# Shaping a minibinder against a MarR-type protein

The binder covers a patch of helices, strands and loop on an HTH MarR-type domain-containing protein from Pseudomonas. Lysines and arginines share this surface with several hydrophobic side chains. Every structure and binding outcome here is computed, not measured.

Target: MLDLKNTVAQRQAMQSFFFGYQAFTAKADEMLSRRGFSRVHQRILFFVAGSPGISHKELLEALGVTKQAANPPVRQLIEKDMLVVESDAEDKRKRKLRLTSHGAKLEQLLRREQVKLLQRAFDEAGEAAVEGWMKINQTLAGQERQRESSRKDGST

Starting binder, 82 residues: EEEEEEEEEEEDEEDKEDDKKVVEEVKDIYDDPADIDDEEYERLMKILDELIKNADDDNKKEYEILKQLLMLIYDDDDDDDQ

Structure prediction before any mutation:
């Protein structure tokens, strides 16, 4: 088991994470940039695709960002016909977000490229490494959700 | 501002400068949201509805998007009782 007691091990672990993520995003970043989009646009497309009819509040919570950080990219996606706002059937005052057919196609295209990269890495690394990678990332994500919940509540 | 009265009766509905001001105001409110009260919301929505009715195809789409954006952020304030 890798022990992070010395600087070399610390740097190796951090660089592995940084460069792995950089490789993971490289093709998608290129595809987004050609369309005038960035990673935040892809994250919005990703979460809306996974939860059609997501509210603006729910989207902000999923993204973990402020309104100021999310609102311009959401507007840009709507202007480019990637997102659409629709009325809630039960409460006409409420608004929900959904991908257009163009937005869904772009989300699928980006996701497909990243899945190809992951699948090749998984095949080379083997099942045990994939299980470890999933567990490490789920642990990190769980710690962040707990920290955000405590900070937003202002009570713990 | 409050001085639109002197222009509104004769020129505002046909004045492209007033239309541009509404578009910019809604974009600013949406991109860097502050609380808007019910009266300001209703005022902007009414103006946008009139702009949509009178718009050509390109402008109509832009005004409809702005209306949807305003509705999107105003809806966030509606759920405060929870």
């Amino acid at each position: 088991m890798l022990d992070l007691k010395n600087t070399v091990a610390q740097r190796q672990a951090m660089q592995s994470f940084f460069f792995g993520y950089q490789a993971f995003t490289a093709k998608a970043d290129e595809m987004l940039s050609r369309r005038g989009f960035s990673r935040v646009h892809q994250r919005i497309l990703f979460f809306v695709a996974g939860s059609p009819g997501i509210s603006h509040k729910e989207l902000l919570e999923a993204l973990g960002v402020t309104k100021q950080a999310a609102n311009p990219p959401v507007r840009q996606l709507i202007e480019k016909d990637m997102l659409v706002v629709e009325s809630d059937a039960e409460d006409k005052r409420k608004r929900k977000l959904r991908l257009t057919s163009h937005g869904a196609k772009l989300e699928q295209l980006l996701r497909r490229e990243q899945v190809k990269l992951l699948q090749r890495a998984f095949d080379e690394a083997g099942e045990a490494a994939v299980e470890g990678w999933m567990k490490i990332n789920q642990t990190l994500a769980g710690q962040e959700r707990q920290r955000e919940s405590s900070r937003k509540d202002g009570s713990t | 501002e409050e001085e639109e009265e002197e222009e509104e009766e004769e020129e505002d509905e046909e004045d492209k400068e007033d239309d541009k001001k509404v578009v910019e105001e809604v974009k600013d409110i949406y991109d860097d949201p502050a609380d808007i009260d019910d009266e300001e919301y209703e005022r902007l929505m009414k103006i946008l509805d009139e702009l949509i009715k009178n718009a050509d195809d390109d402008n109509k789409k832009e005004y409809e998007i702005l209306k949807q954006l305003l509705m999107l952020i105003y809806d966030d304030d509606d759920d405060d009782d929870q």

Binder residues 30–33, at the end of helix 1, meet target K67, Q68, N71, P72 and R75. Binder helix 3 reaches from target R75, I78 and E79 to H56, V85 and R95. Each trial modifies the incumbent, the best design so far.

## Trial 1

If the binder takes on Y30→T/L69→A, its predicted engagement is severely impaired. Both original residues rest against target R75, and Y30 also hydrogen-bonds to target N71. The smaller replacements probably cover too little surface, though the variant cannot be placed reliably. The starting design remains the incumbent.

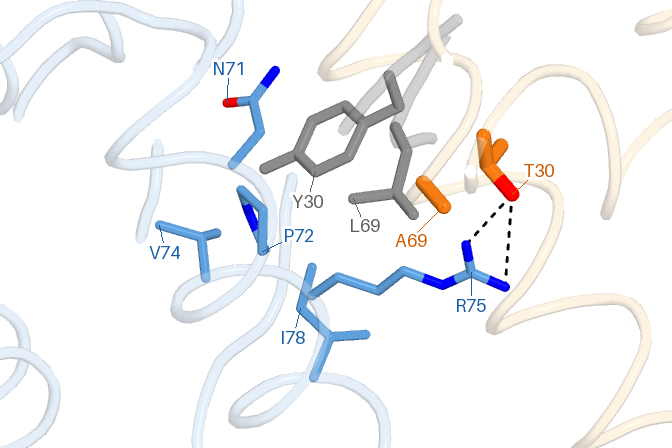
Y30→T/L69→A near target N71 and R75, with old side chains gray, new ones orange and target residues blue. Here and below, any dashes link polar atoms that lie close in one sampled model; some don't hold up in repeat predictions, and the text doesn't count them.

## Trial 2

By computation, Y30→F/P33→G/I73→Q appears to boost binding. F30 loses one hydrogen bond to target N71, keeps its backbone bond and adds contact with V74, a natural partner for a nonpolar ring. Q73 trades packing against target H56 for a hydrogen bond to N71, while G33 only grazes the surface. The credit cannot be divided, and all three replacements carry forward.

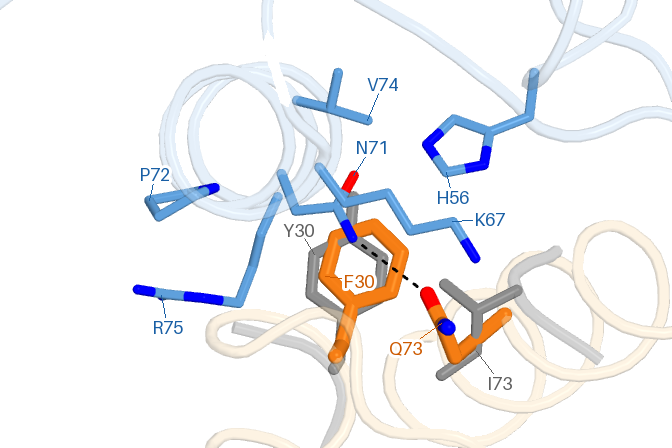
Y30→F/I73→Q beside target H56, N71, V74 and R75.

## Trial 3

The binder carrying D31→N/D32→G/Y74→W underperforms the incumbent in predicted binding. The salt bridge from D31 to target R75 becomes a hydrogen bond, and position 32 loses its backbone bond to target Q68. W74 newly reaches target K92, R93 and R95, but the helix 1 losses plausibly outweigh this gain.

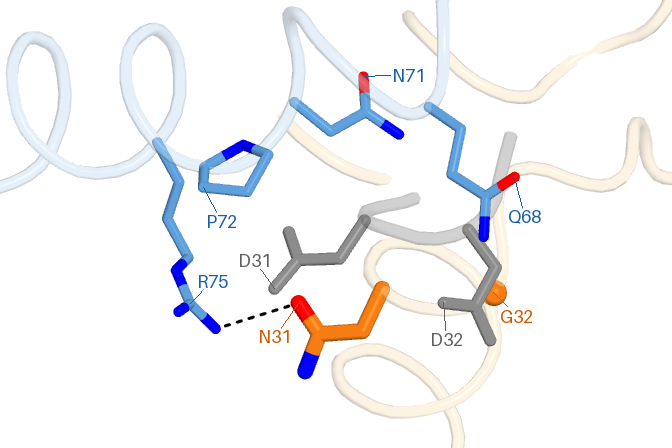
D31→N/D32→G beside target Q68, P72 and R75.

## Trial 4

The modeled complex suggests that L69→W/D75→S greatly loosens binding. W69 spreads from target R75 onto I78 and E79, while S75 only brushes target R95. The binder shifts, and F30 loses target N71 and V74. The bulky tryptophan may gain its contacts by displacing helix 1.

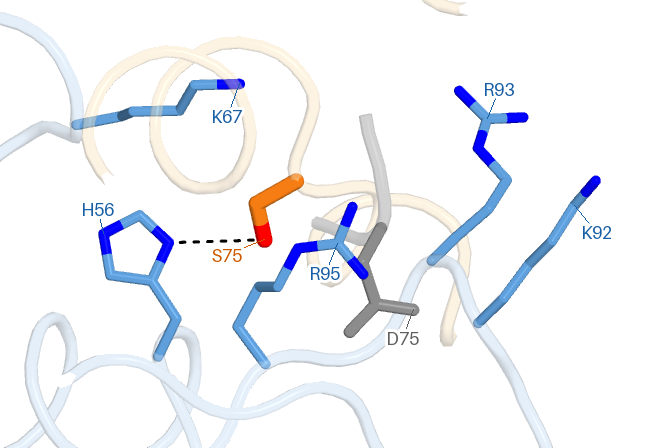
D75→S with target H56, K67 and R95.

## Trial 5

With F30→Y/Q68→M/D75→I, engagement is expected to be impaired. Y30 gains a hydrogen bond to target H56 but gives up V74. M68 keeps the contact with target V85, and I75 touches target R93 as well as R95. Losing the ring's nonpolar contact is a possible cause, though it is not isolated.

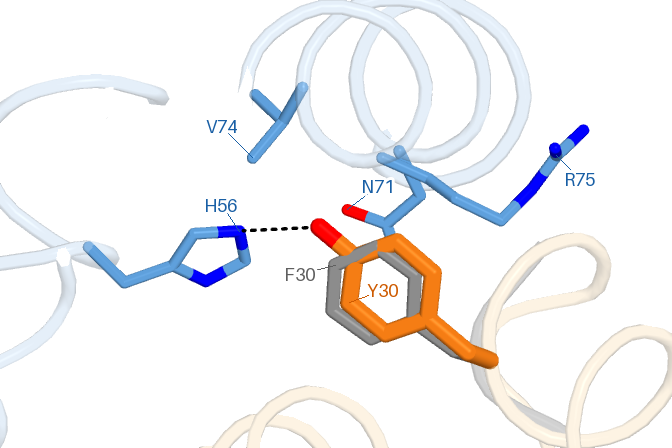
F30→Y among target H56, N71, V74 and R75.

## Trial 6

In the prediction, K27→H/L72→K/Q73→S appears to compromise binding badly. H27 removes a like charge near target R75 and hydrogen-bonds to E79, but S73 loses the bond to target N71. K72 retains leucine's target neighbors H56, V85 and L97 and adds R95. A positive charge among hydrophobic groups and beside an arginine is probably costly.

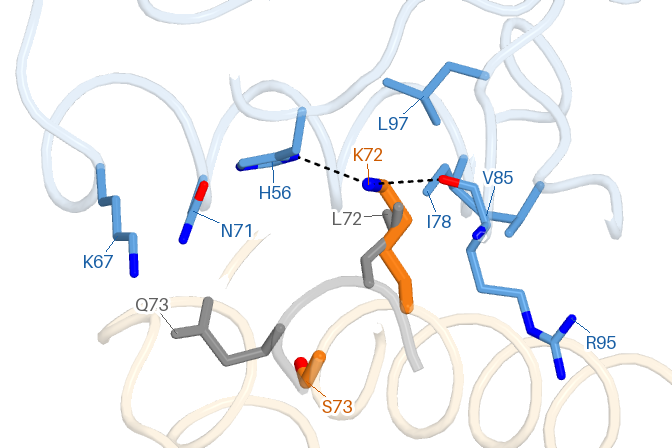
L72→K/Q73→S near target H56, N71, V85, R95 and L97.

## Trial 7

The binder carrying D32→N/L72→I outperforms the incumbent in modeled binding. N32 preserves the backbone hydrogen bond to target Q68. I72 keeps target H56 and V85 and exchanges L97 for R95, while binder Q73 loses its bond to target N71. Isoleucine's branching may fit better, but the contacts do not clearly explain the gain. Both replacements carry forward.

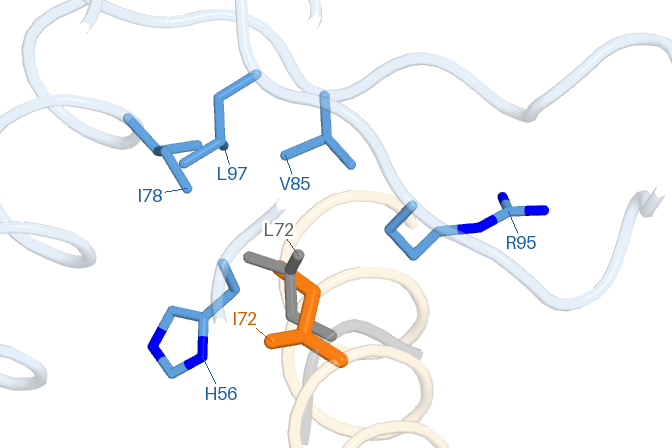
L72→I among target H56, V85, R95 and L97.

## Trial 8

The model suggests that Q68→A/D75→E leaves binding essentially unchanged. A68 still touches target V85 but loses a hydrogen bond to R95. The longer E75 reaches target K94 and bonds to the backbone of R95. These effects may cancel or both be small, and the incumbent stays.

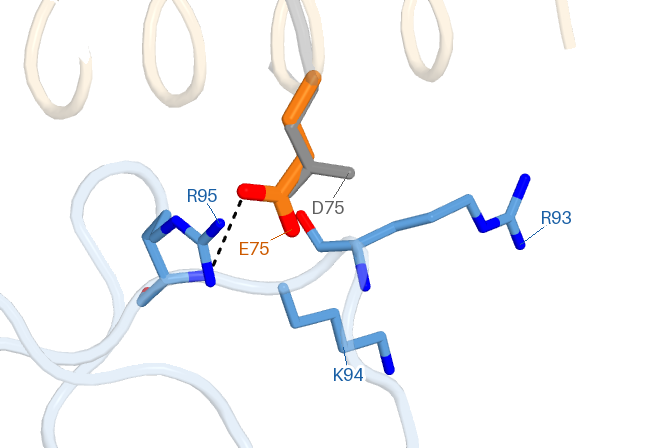
D75→E beside target R93, K94 and R95.

## Trial 9

If the binder takes on K16→S/D75→E, its predicted engagement is preserved. Position 16 has no lasting target contact with either side chain. E75 again meets target K94 and R95, which D75 only skims, so these contacts seem to add little. Neither replacement is kept.

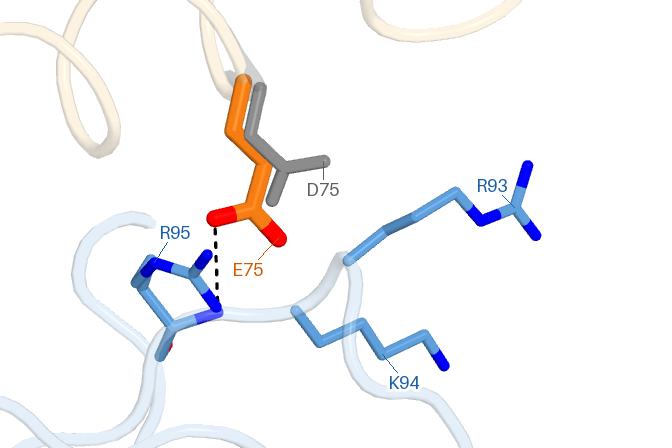
D75→E with target R93, K94 and R95.

## Trial 10

By computation, M71→R/Q73→H/D78→W appears to compromise binding. R71 lies against target R95, as methionine does, but brings a like charge. W78 replaces a salt bridge to target R93 with simple packing, and H73 loses only marginal contacts. A poorer charge match with these arginines is the likely explanation.

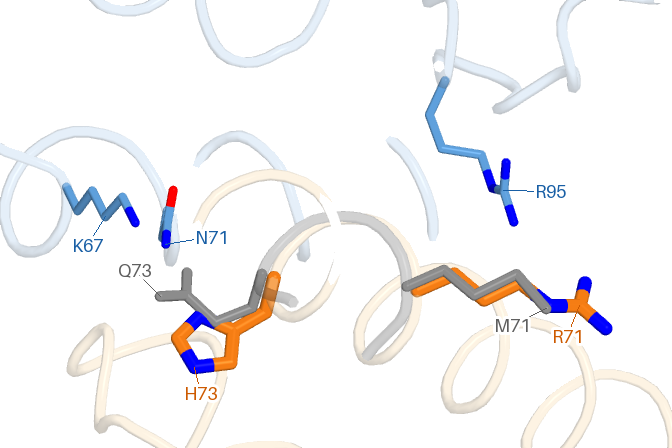
M71→R/Q73→H near target K67, N71 and R95.

## Trial 11

The binder carrying L69→D/I72→S falls far below the incumbent in predicted binding. L69 normally leans on target R75, and I72 on target H56, V85 and R95. No dependable bound arrangement emerges, probably because short polar groups cannot supply the hydrophobic face of helix 3.

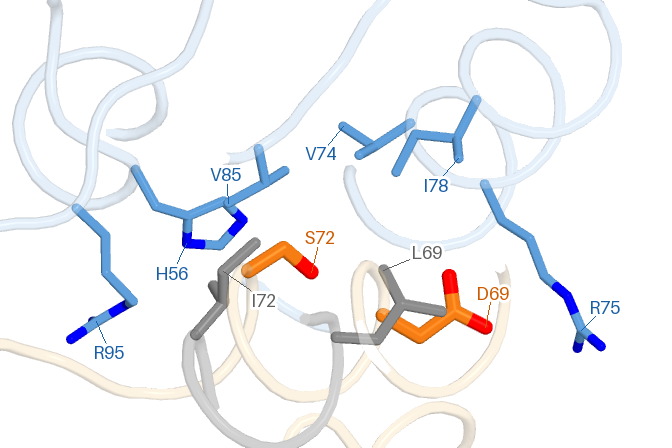
L69→D/I72→S near target H56, R75, V85 and R95.

## Trial 12

The modeled complex suggests that E3→D/E14→G/D79→E does not appreciably change binding. Positions 3 and 14 have no persistent target partners before or after. E79 grazes target K57, as D79 does, and now K94 too. These positions seem peripheral, and the incumbent stands.

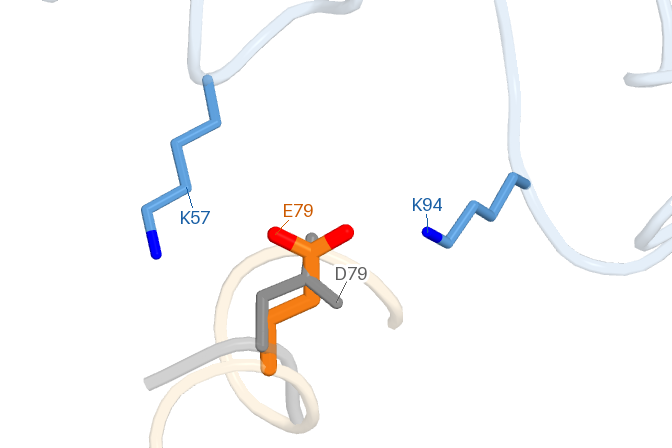
D79→E beside target K57 and K94.

## Trial 13

With E3→D/D58→K/D75→E, engagement is expected to be preserved. Positions 3 and 58 stay outside the interface, which may explain why even a charge reversal is tolerated. E75 repeats its contacts with target K94 and R95 without evident benefit, and nothing carries forward.

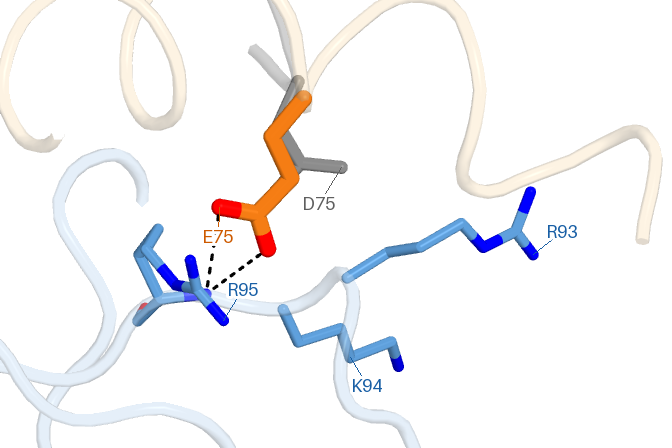
D75→E next to target R93, K94 and R95.

## Trial 14

In the prediction, F30→M/D31→L/I65→A appears to compromise binding severely. The replacements remove the ring against target N71, V74 and R75, the salt bridge to R75, and most of the side chain covering I78 and E79. The resulting complex is too uncertain to show which loss matters most.

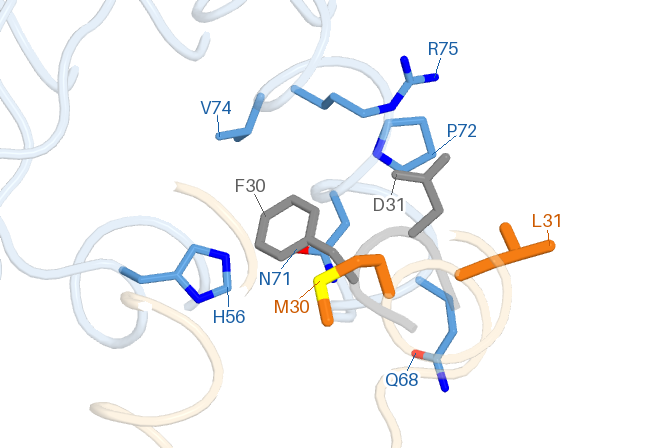
F30→M/D31→L beside target N71, P72, V74 and R75.

## Trial 15

The binder carrying L69→D/D75→E/D78→N greatly underperforms the incumbent in modeled binding and cannot be positioned reliably. N78 lacks the charge that pairs with target R93, and D69 lacks leucine's nonpolar surface against target R75. Since E75 is tolerated elsewhere, suspicion falls on these two. An arginine neighbor need not call for an acid, because it also offers a hydrocarbon stem for packing.

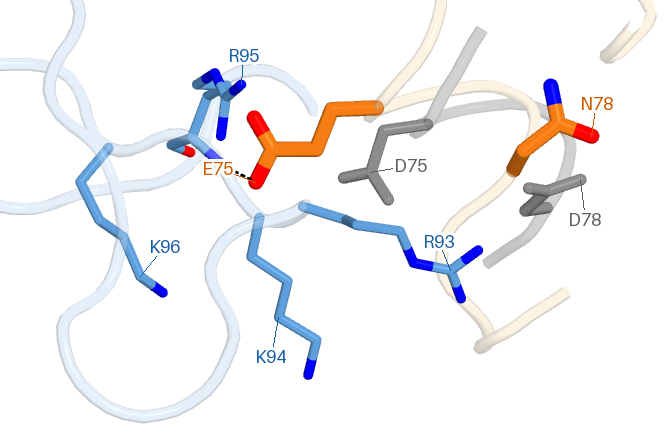
D75→E/D78→N near target R93, K94 and R95.

## Trial 16

The model suggests that I72→E/D77→Y/D79→Q sharply loosens binding. E72 keeps target H56 and R95 but loses V85, Y77 forfeits the salt bridge to target K67, and Q79 loses a faint touch on target K57. A new salt bridge from binder D75 to target R95 apparently cannot compensate.

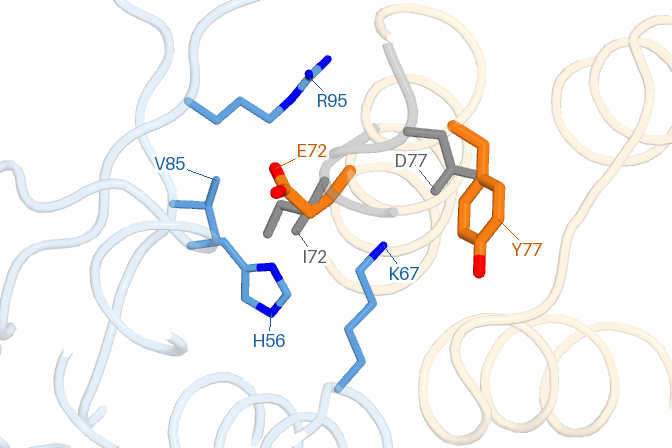
I72→E/D77→Y with target H56, K67, V85 and R95.

## The final design and what the target wants

The best design comes from trial 7. It carries Y30→F/D32→N/P33→G/L72→I/I73→Q and is predicted to bind far better than the start.

Final binder: EEEEEEEEEEEDEEDKEDDKKVVEEVKDIFDNGADIDDEEYERLMKILDELIKNADDDNKKEYEILKQLLMIQYDDDDDDDQ

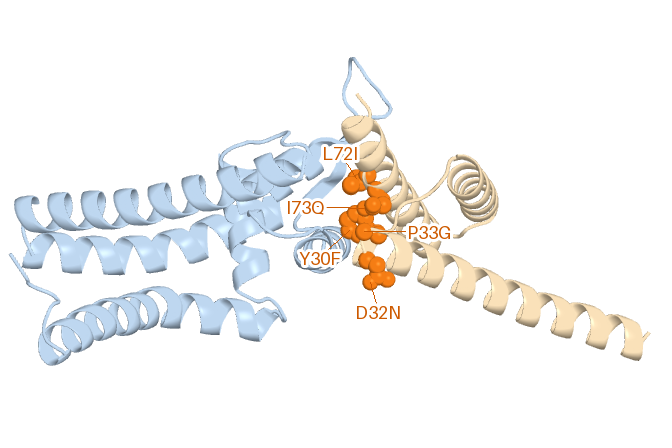
The final complex, with the target pale blue, the binder pale orange and side chains that differ from the start as orange spheres.

Because replacements always come in groups, individual preferences are inferences. The predictions favor a hydrophobic center on the binder: phenylalanine at 30 against target N71, V74 and R75, leucine at 69 against R75, isoleucine at 72 against H56, V85 and R95, and probably isoleucine at 65 over I78. Around it, they favor acids at binder positions 31, 77 and 78, paired with target R75, K67 and R93 respectively, and a backbone hydrogen bond from position 32 to target Q68.

They disfavor charged or small polar residues at binder position 72, tiny, acidic or very bulky ones at 69, a positive charge at 71, and loss of the surrounding salt bridges.